Biochemist: The target is a DUF718 domain protein, and the sequence may cover just one domain of it.
Target sequence: MTTTSTPKREEQRLAQIIRVKPEHIAEYVRIHNPIPEPIERRIRECNIIDYSIFHDPQTNLLFASFKYIGSDYQRDMERMRSDPETLKWWKVTDAMQESLNVNSQGSTDTSNAWWTPCREVFRQA
The binder is a nanobody, numbered sequentially along the chain.
Starting nanobody: EVQLVESGGGLVQPGGSLRLSCAASGRGFSISAMGWYRQAPGKGRELVAGIDGFSGSTGYADSVKGRFTISRDNAKNTLYLQMNSLRPEDTAVYYCAFIDWQSTSTKESDMDYWGQGTLVTVSS

Computed backbone of the complex, before any changes:
């Protein structure tokens, strides 16, 4: 057997954290099981796959982890922000969340991140 | 692992221009924070210009603002520094540097990878 080929496009694991407001935890979980189809579709169109959000009940941190498979992240994020269904969704979810960046105005803020990016410090294939 | 190779340095007269390039290998170019640093003889390394990994926003040291422009080409995995109106005090070894994750920082202490440097000499 010949060796398997290397993937054609680089995959990058990204991680982000934010806090969910305690009074909104149950609703947050409910609206993500499942997310609206237009939201799920736009996420895929913007080169995001293998997307999970974890909740730590002790701290109420939400940990998002996903693979980015595109080549121009800022362009793909502009495509997210230009989608009316995504904007409607973010207004709902932003209201349930508290950013760790006190200066952030929400998911559309390009200067002050709403979700805080986290550094990957270990990966085992 | 990211490997960085700078090019474009050289000797130039005051008032002249140079464009530095930093070719990056590896993955995640468009999600990385990156920047240009310089080190003059006998001095510490200082930030010249940076691009954050979140929004792609650019920032500049006060000493170069209005004269230098940082940019990148995601298709070519290349970071650029356009240097105009060069002055003798711009003489330095210029380094590109990367943080290989989506950082909003461009601080020197947060940089993961450094290029070998390219010399820019500005003299009459």
């Amino acid at each position: 057997m010949t060796t398997t080929s290397t993937p054609k496009r680089e995959e990058q694991r990204l991680a982000q954290i934010i806090r969910v407001k305690p009074e909104h935890i149950a609703e947050y979980v409910r609206i993500h099981n499942p997310i609206p189809e237009p939201i799920e579709r736009r996420i895929r169109e913007c080169n995001i796959i293998d997307y999970s959000i974890f909740h730590d009940p002790q701290t109420n941190l939400l940990f998002a982890s996903f693979k980015y498979i595109g080549s121009d992240y800022q362009r793909d994020m502009e495509r997210m922000r230009s989608d009316p269904e995504t904007l409607k969704w973010w207004k709902v979810t932003d209201a349930m969340q508290e950013s760790l960046n006190v200066n952030s105005q929400g998911s559309t803020d390009t200067s002050n991140a709403w979700w805080t990016p986290c550094r990957e410090v270990f990966r085992q294939a | 692992e990211v490997q960085l190779v700078e090019s474009g340095g050289g000797l130039v007269q005051p008032g002249g221009s140079l464009r530095l390039s930093c070719a990056a290998s590896g993955r995640g170019f468009s999600i990385s924070a990156m920047g240009w640093y310089r080190q003059a003889p006998g001095k510490g390394r200082e930030l010249v210009a940076g691009i954050d990994g979140f929004s792609g926003s650019t920032g500049y040291a006060d000493s170069v603002k209005g004269r230098f422009t940082i940019s990148r080409d995601n298709a070519k995995n290349t970071l650029y520094l356009q240097m105009n109106s060069l002055r003798p005090e711009d003489t330095a070894v210029y380094y590109c540097a990367f943080i290989d994750w989506q950082s909003t920082s461009t601080k020197e202490s947060d940089m993961d990878y450094w290029g070998q440097g390219t010399l820019v000499t500005v003299s009459s």
Which part of the target does it face?

Structural biologist: A mixed surface. Strands supply the target's Gln12, Leu14 and Tyr68, and a helix supplies Tyr73 and Gln74. Loops add Glu10, Glu11, Ser71, Asp72, Thr110, Ser111, Ala113, Pro117, Cys118 and Arg119. So there are greasy and aromatic patches, polar groups, and charges of both signs. In the starting model, the binder's Trp101, in CDR3, lies against the target's Pro117, Cys118 and Arg119. All the structures and binding outcomes we discuss are computed, not measured.

Biochemist: Each round is judged against the incumbent, the best design so far. The first replacement is D112E in CDR3, one acid for another. How does it fare?

Structural biologist: It is predicted to improve binding, so Glu112 is carried forward. Asp112 forms a salt bridge with the target's Arg119, and Glu112 keeps it. Elsewhere, the binder's Ile31 loses its packing on the target's Gln12. The contacts don't explain the gain; the longer side chain may simply reach the arginine more comfortably.

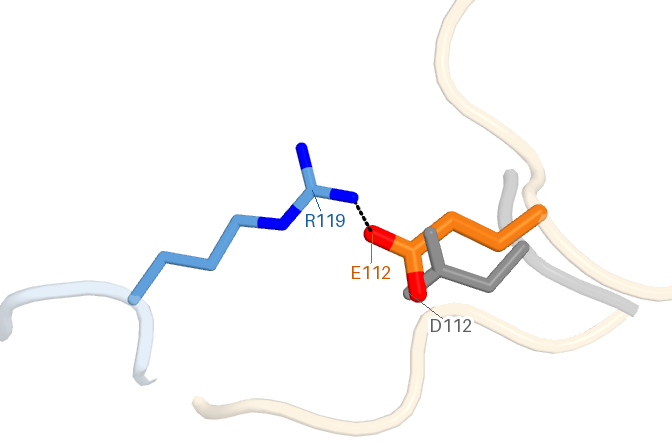
Close-up of D112E, with the old side chain in gray, the new one in orange and the target's Arg119 in blue. Dashes in these pictures mark polar contacts in a single prediction; the text goes by what most predictions agree on, which may be fewer bonds.

Biochemist: Next is F54V in CDR2, trading an aromatic ring for a small aliphatic side chain. What happens?

Structural biologist: It is predicted to be neutral, and the incumbent keeps Phe54. That ring packs on the target's Thr110 and Ala113, while the residue's backbone hydrogen-bonds to the target's Gln74. Val54 keeps the backbone bond but packs on the target's Pro117 instead. The binder's Ser55 gains a hydrogen bond to the backbone of the target's Thr110, while Gly53 loses its backbone bond to Gln74. Gains and losses seem to offset each other.

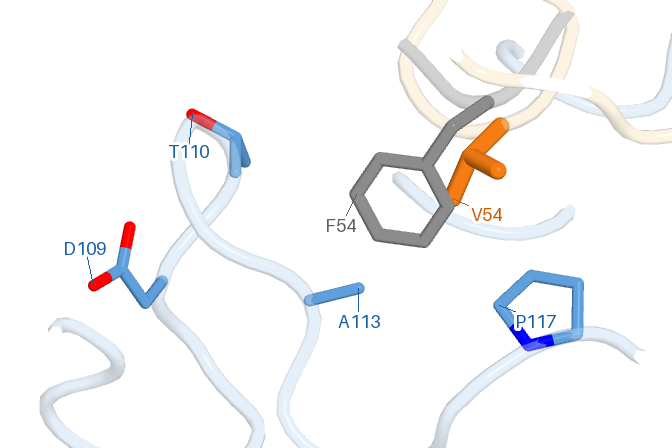
Close-up of F54V, with the target's Asp109, Thr110, Ala113 and Pro117.

Biochemist: Now three replacements at once: G26Y in CDR1, G53S in CDR2 and E112F in CDR3. Where does the set rank?

Structural biologist: Far lower than the incumbent, so none is kept. Before the change, Gly26 only grazes the target's Glu10, Gly53 makes a backbone hydrogen bond to the target's Gln74, and Glu112 holds its salt bridge with Arg119. Afterward the model settles on no reliable pose, so new contacts can't be read. Phenylalanine has no charge to pair with the arginine, which may contribute, but the three can't be separated.

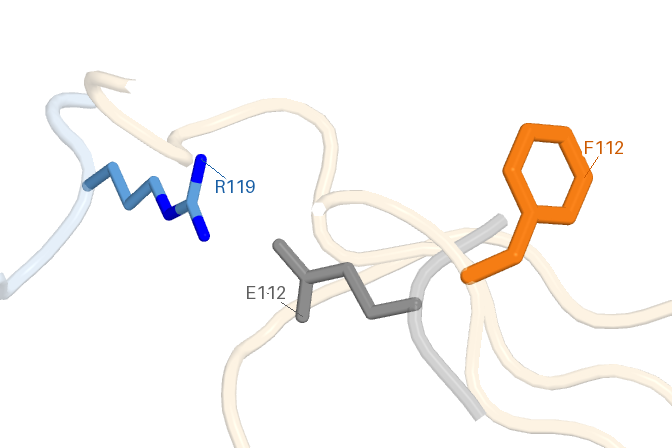
Close-up of E112F, laid onto the earlier design's pose, with the target's Arg119.

Biochemist: S30V is a single replacement in CDR1. Does a greasy side chain suit that spot?

Structural biologist: Apparently not: it is predicted to impair binding severely, and Ser30 stays. The serine side chain hydrogen-bonds to the backbone of the target's Ser71 and Tyr73 and packs on Asp72, while its backbone bonds to Gln74. With Val30, no dependable pose emerges. A likely reason is that valine's side chain can't form hydrogen bonds in this polar corner.

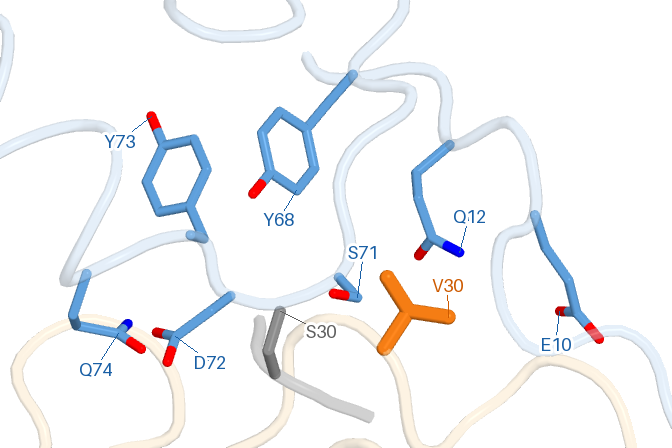
Close-up of S30V, laid onto the earlier design's pose, with target residues including Ser71, Asp72, Tyr73 and Gln74.

Biochemist: The next round changes three CDR1 positions: G26S, R27G and S30H. What is the outcome?

Structural biologist: The trio is predicted to bind much more weakly, and the incumbent stands. Arg27 had packed on the target's Glu10 and Gln12, though it also sat near the like-charged Arg123. Ser30 had the hydrogen bonds just described, and Gly26 little contact. The new model gives no trustworthy placement for any of them. Losing the arginine side chain beside an acidic residue could hurt, but the round doesn't show which replacement matters.

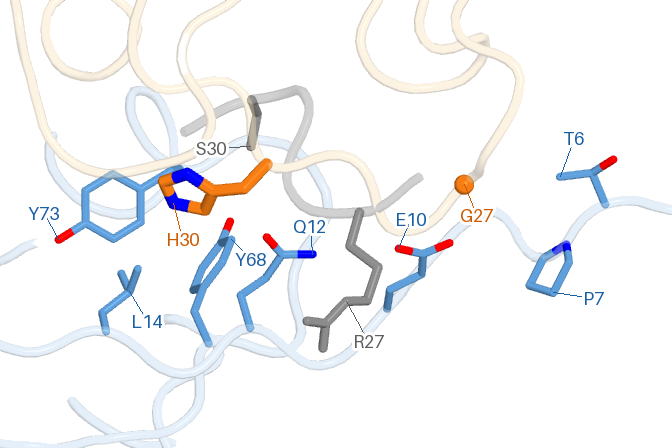
Close-up of S30H and R27G, laid onto the earlier design's pose, with target residues including Glu10, Gln12 and Tyr73.

Biochemist: Then S55G and S57A in CDR2 come together with T106V in CDR3. How does this set compare?

Structural biologist: It ranks higher, and all three are carried forward. Position 55 merely brushes the target's Gln74 and Thr110 before and after. Ala57 now packs on the target's Ser111, which Ser57 didn't touch consistently, and position 106 has no lasting contact either way. Nearby, the binder's Ser30 gains packing on Tyr73, Ile31 on Tyr68 and Asn74 on Asp72, while Arg27 is no longer close to Arg123. Better packing may explain the gain, but no single replacement can claim it.

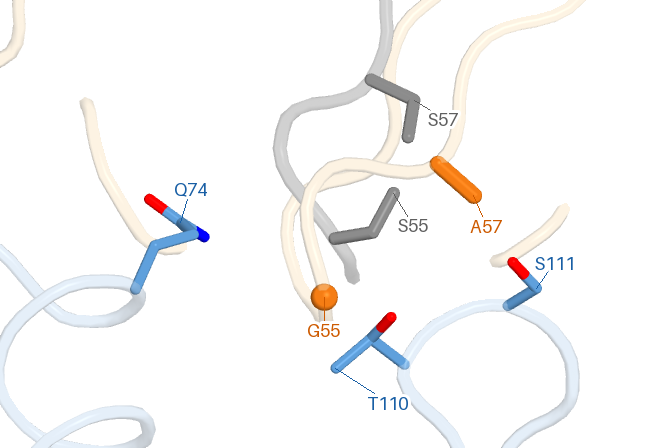
Close-up of S55G and S57A, with the target's Gln74, Thr110 and Ser111.

Biochemist: G55K puts a long, positively charged side chain at that new glycine in CDR2. What does it do?

Structural biologist: It is predicted to be strongly deleterious, so Gly55 remains. The glycine sits lightly beside the target's Gln74 and Thr110; with Lys55, the model finds no pose it can support. The combination of bulk and charge probably fits poorly where there was almost no side chain.

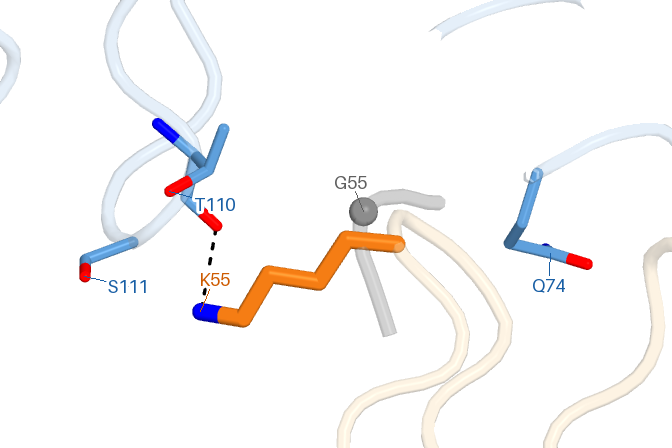
Close-up of G55K, with the target's Gln74, Thr110 and Ser111.

Biochemist: Q102G does the reverse in CDR3, removing a side chain. Is it missed?

Structural biologist: Yes, the replacement is predicted to weaken binding greatly, and Gln102 stays. It packs on the target's Tyr73 and Pro117, and once it becomes Gly102 the pose is no longer reliable. Glycine has no side chain to cover those two residues, and the added backbone freedom may also cost something.

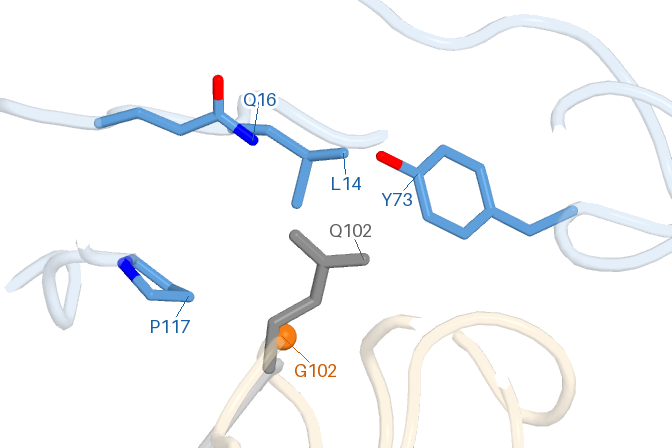
Close-up of Q102G, with the target's Leu14, Gln16, Tyr73 and Pro117.

Biochemist: The following round combines G28A in CDR1, G55T in CDR2 and E112Q in CDR3. Better or worse?

Structural biologist: Worse: the set is predicted to impair binding, and nothing is kept. Position 28 touches the target's Gln12 only lightly in both versions. Thr55 gains a hydrogen bond to the backbone of Thr110 and packs on Thr110 and Ala113, yet Gln112 loses the salt bridge and just grazes Arg119. The binder's Ser30 also gives up its backbone bond to Gln74. An uncharged glutamine can't replace the acid's charge pairing, which may outweigh the new contacts, though the replacements aren't tested apart.

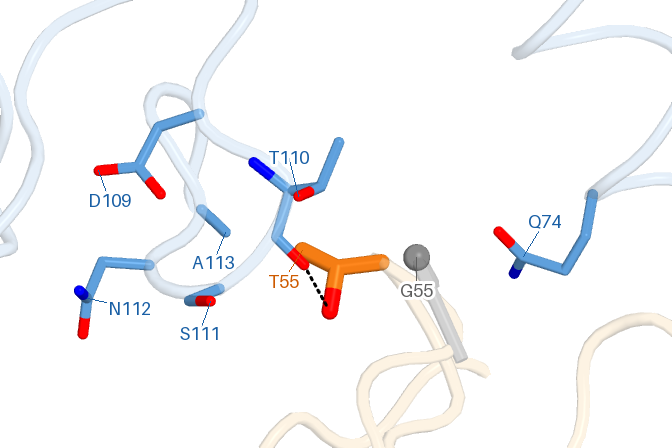
Close-up of G55T, with target residues including Gln74, Thr110, Ser111 and Ala113.

Biochemist: What about G28S in CDR1, A57S in CDR2 and E112D in CDR3, the last two restoring starting residues?

Structural biologist: Together they make no real difference to predicted binding, so the incumbent is unchanged. Ser28 gains a backbone hydrogen bond to the target's Glu10, Ser57 trades packing on Ser111 for a hydrogen bond to the backbone of Thr110, and Asp112 keeps the salt bridge with Arg119. Against that, Ser30 loses its side-chain bond to the backbone of Ser71, and Ile31 its packing on Tyr68. The acid's charge is preserved, which fits a mild result.

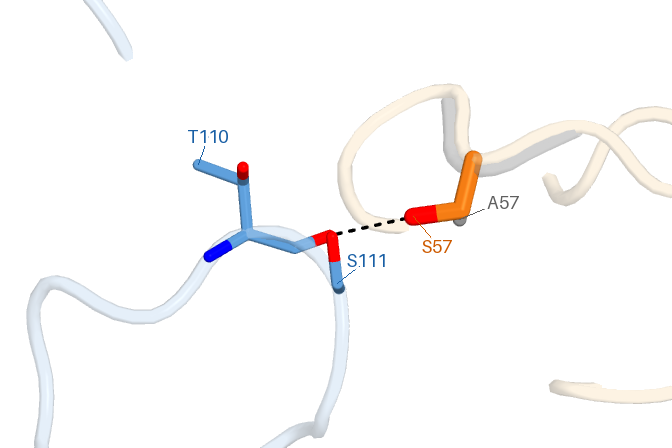
Close-up of A57S, with the target's Thr110 and Ser111.

Biochemist: Next come G28W in CDR1, F54L in CDR2 and T104S in CDR3. Does the set hold up?

Structural biologist: No, it ranks far below the incumbent and is dropped. Gly28 lies lightly against the target's Gln12, Phe54 packs on Ala113 and bonds through its backbone to Gln74, and Thr104 packs on Pro117. The new model offers no credible pose. Tryptophan is a very large substitute for glycine and may be the obstacle, but the round can't isolate it.

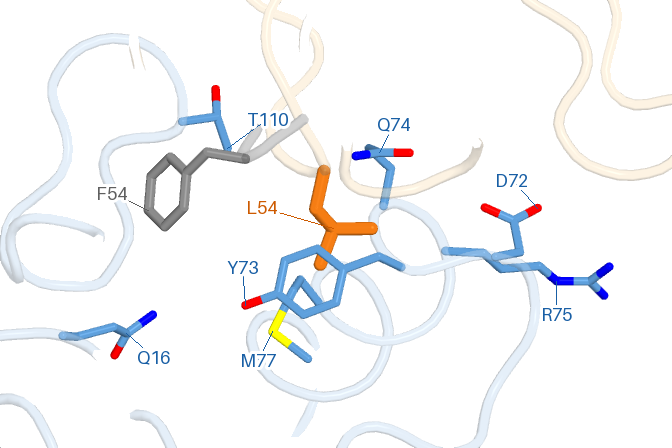
Close-up of F54L, laid onto the earlier design's pose, with target residues including Gln16, Tyr73, Gln74 and Thr110.

Biochemist: R27F tests CDR1 position 27 alone, swapping charge for an aromatic ring. And the result?

Structural biologist: The replacement is predicted to bind far more weakly, so Arg27 stays. Arg27 packs on the target's Glu10; Phe27 merely skims Gln12. The whole pose shifts, and the binder's Gly53, Phe54 and Asn74 all lose hydrogen bonds to Gln74. A neutral ring can't offer the acidic residue a positive charge, a plausible cause of the drop.

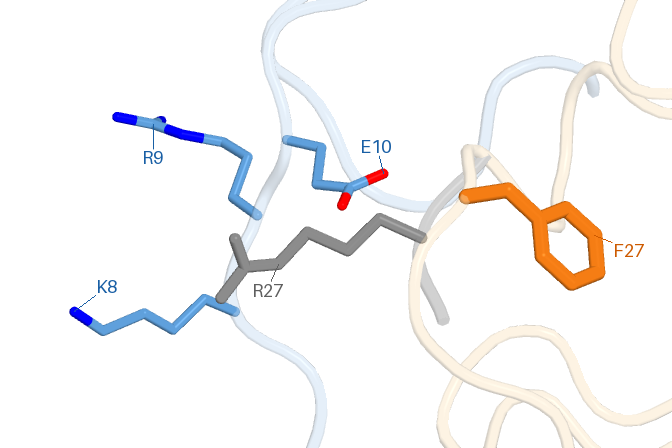
Close-up of R27F, with the target's Lys8, Arg9 and Glu10.

Biochemist: S30G returns to CDR1 position 30, this time leaving no side chain. How does it do?

Structural biologist: It is predicted to be highly deleterious, and Ser30 is retained. Gly30 keeps the backbone hydrogen bond to the target's Gln74 but loses the side-chain bonds to the backbone of Ser71 and Tyr73, plus the packing on Asp72 and Tyr73. New contacts from the binder's Ile31 to Gln12 and Gln102 to Tyr73 don't make up for it. The serine hydroxyl itself seems to matter, as the valine result also suggests.

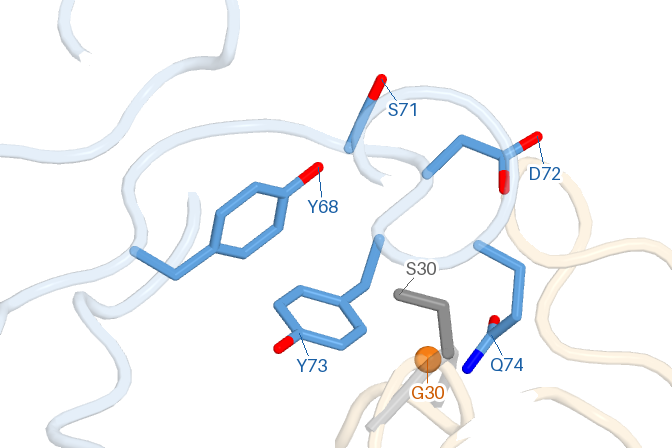
Close-up of S30G, with the target's Tyr68, Ser71, Asp72, Tyr73 and Gln74.

Biochemist: F54I revisits CDR2 position 54 with a branched aliphatic side chain. Where does it land?

Structural biologist: Above the incumbent: it is predicted to strengthen binding, and Ile54 is carried forward. The backbone bond to the target's Gln74 and the packing on Ala113 both remain, and Ile54 adds packing on Pro117. The binder's Asp100 also gains a salt bridge with Arg119, while Thr104 loses its contact with Pro117. A compact greasy side chain seems to suit the alanine and proline, with more bulk than valine to cover them.

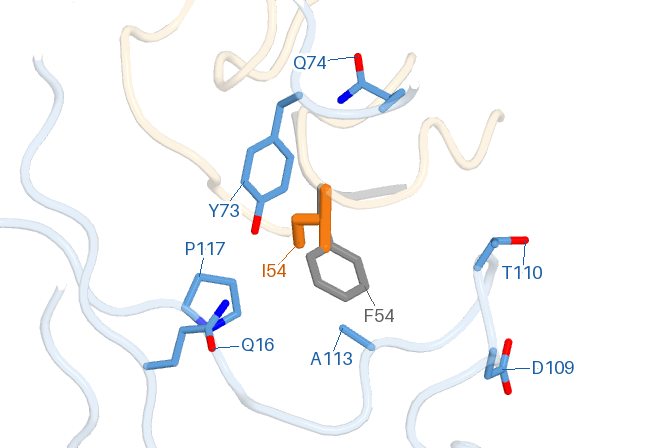
Close-up of F54I, with target residues including Gln74, Thr110, Ala113 and Pro117.

Biochemist: Another triple: G53K and G55D in CDR2, with E112W in CDR3. What do the predictions say?

Structural biologist: They place it far below the incumbent, and all three are rejected. Lost from view are Gly53's backbone hydrogen bond to the target's Gln74, Gly55's light touch there and on Thr110, and Glu112's salt bridge with Arg119; no reliable pose replaces them. Tryptophan can't supply the acid's negative charge, but charged side chains also enter at two glycines, so the blame can't be divided.

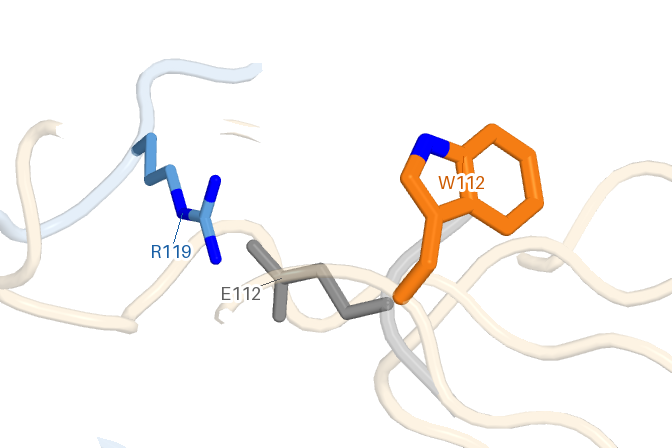
Close-up of E112W, laid onto the earlier design's pose, with the target's Arg119.

Biochemist: R27L puts a plain aliphatic side chain at CDR1 position 27. Is that tolerated?

Structural biologist: Not well: it is predicted to weaken binding, though less drastically than phenylalanine did, and Arg27 remains. In the incumbent, Arg27 hydrogen-bonds to the target's Gln12; Leu27 makes no lasting contact. The binder's Ala57 also loses its packing on Ser111, and Asp100 its salt bridge with Arg119. Leucine can neither hydrogen-bond through its side chain nor carry charge, which probably counts against it here.

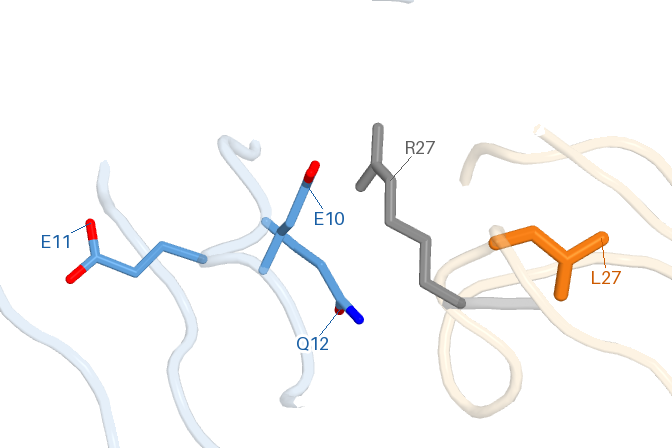
Close-up of R27L, with the target's Glu10, Glu11 and Gln12.

Biochemist: T104M in CDR3 offers a longer, greasier side chain. Does it help?

Structural biologist: It is predicted to be neutral, so Thr104 stays. Thr104 only skirts the target's Pro117, whereas Met104 packs on it. At the same time, the binder's Asp100 loses its salt bridge with Arg119. The extra greasy contact may be offset by that lost charge pair.

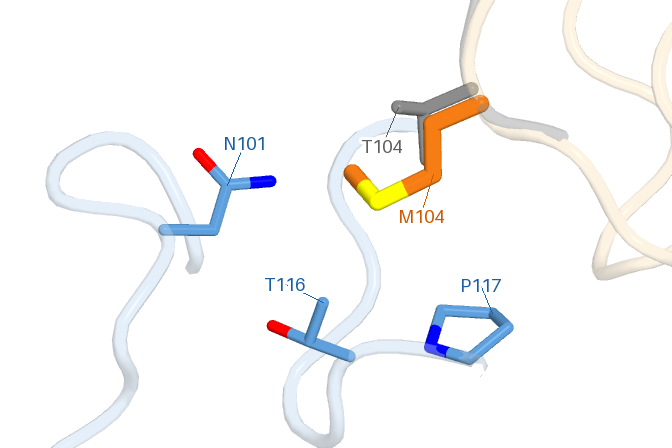
Close-up of T104M, with the target's Asn101, Thr116 and Pro117.

Biochemist: And I31L in CDR1, G55L in CDR2 and E112Q in CDR3, taken together?

Structural biologist: They are predicted to bind more weakly, and the incumbent holds. Leu31 keeps Ile31's packing on the target's Leu14, Tyr68 and Tyr73 and adds Gln12. Leu55 packs on Thr110, Ser111, Asn112 and Ala113. But Gln112 loses the salt bridge with Arg119, as does the binder's Asp100, and Gly53 loses its backbone bond to Gln74. The missing charge pairs may outweigh the added packing, though the replacements remain entangled.

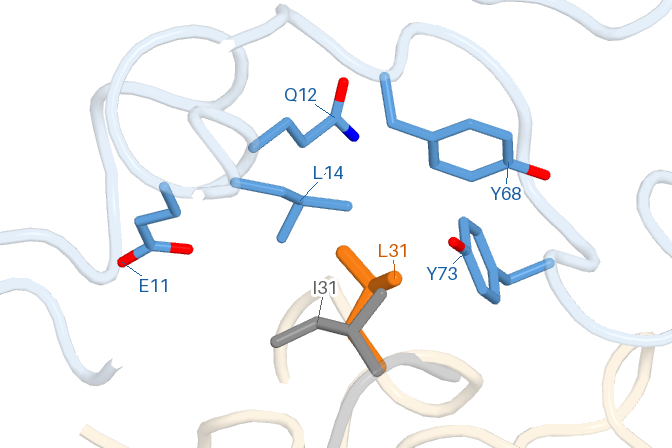
Close-up of I31L, with the target's Glu11, Gln12, Leu14, Tyr68 and Tyr73.

Biochemist: So which design finishes on top, and what does it carry?

Structural biologist: The one with D112E, S55G, S57A, T106V and F54I. It ranks far above the starting nanobody, although its modelled interface earns only moderate confidence.
Final nanobody: EVQLVESGGGLVQPGGSLRLSCAASGRGFSISAMGWYRQAPGKGRELVAGIDGIGGATGYADSVKGRFTISRDNAKNTLYLQMNSLRPEDTAVYYCAFIDWQSTSVKESDMEYWGQGTLVTVSS

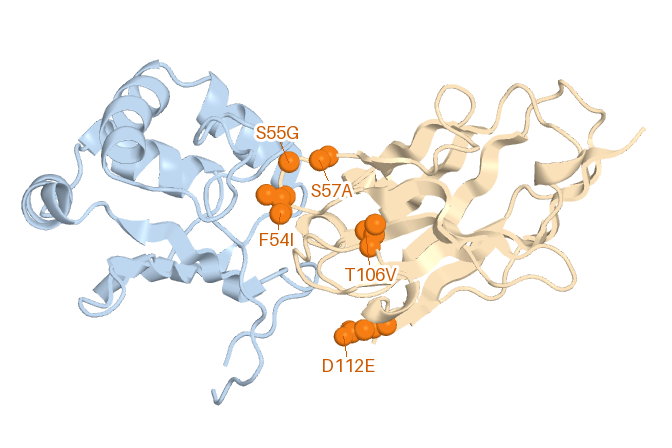
The whole final complex, with the target in pale blue, the binder in pale orange and the side chains that differ from the start as orange spheres.

Biochemist: What does this target want from a binder, then?

Structural biologist: The predictions favor a small polar side chain at CDR1 position 30: serine bonds to the target's backbone, and both valine and glycine fail there alone. They favor arginine at 27, near the target's Glu10 and Gln12, over phenylalanine or leucine. At CDR2 position 54, they favor isoleucine against Ala113 and Pro117; valine merely matches phenylalanine, and leucine is never tested alone.

In CDR3, keep Gln102 over Tyr73 and Pro117, and an acid at 112 facing Arg119. Glutamate beats aspartate in the one direct comparison, while every neutral replacement at 112 sits in a losing set, so that lesson is likely but not isolated.

Biochemist: And what should a designer avoid or leave open?

Structural biologist: Avoid lysine at position 55, and don't count contacts alone: threonine and leucine there add packing, yet their sets still rank lower. Ile31 and Trp101 pack well in the model, but Ile31 is changed only within a set and Trp101 never, so their importance is inferred. Whether any of these designs truly binds is still unknown.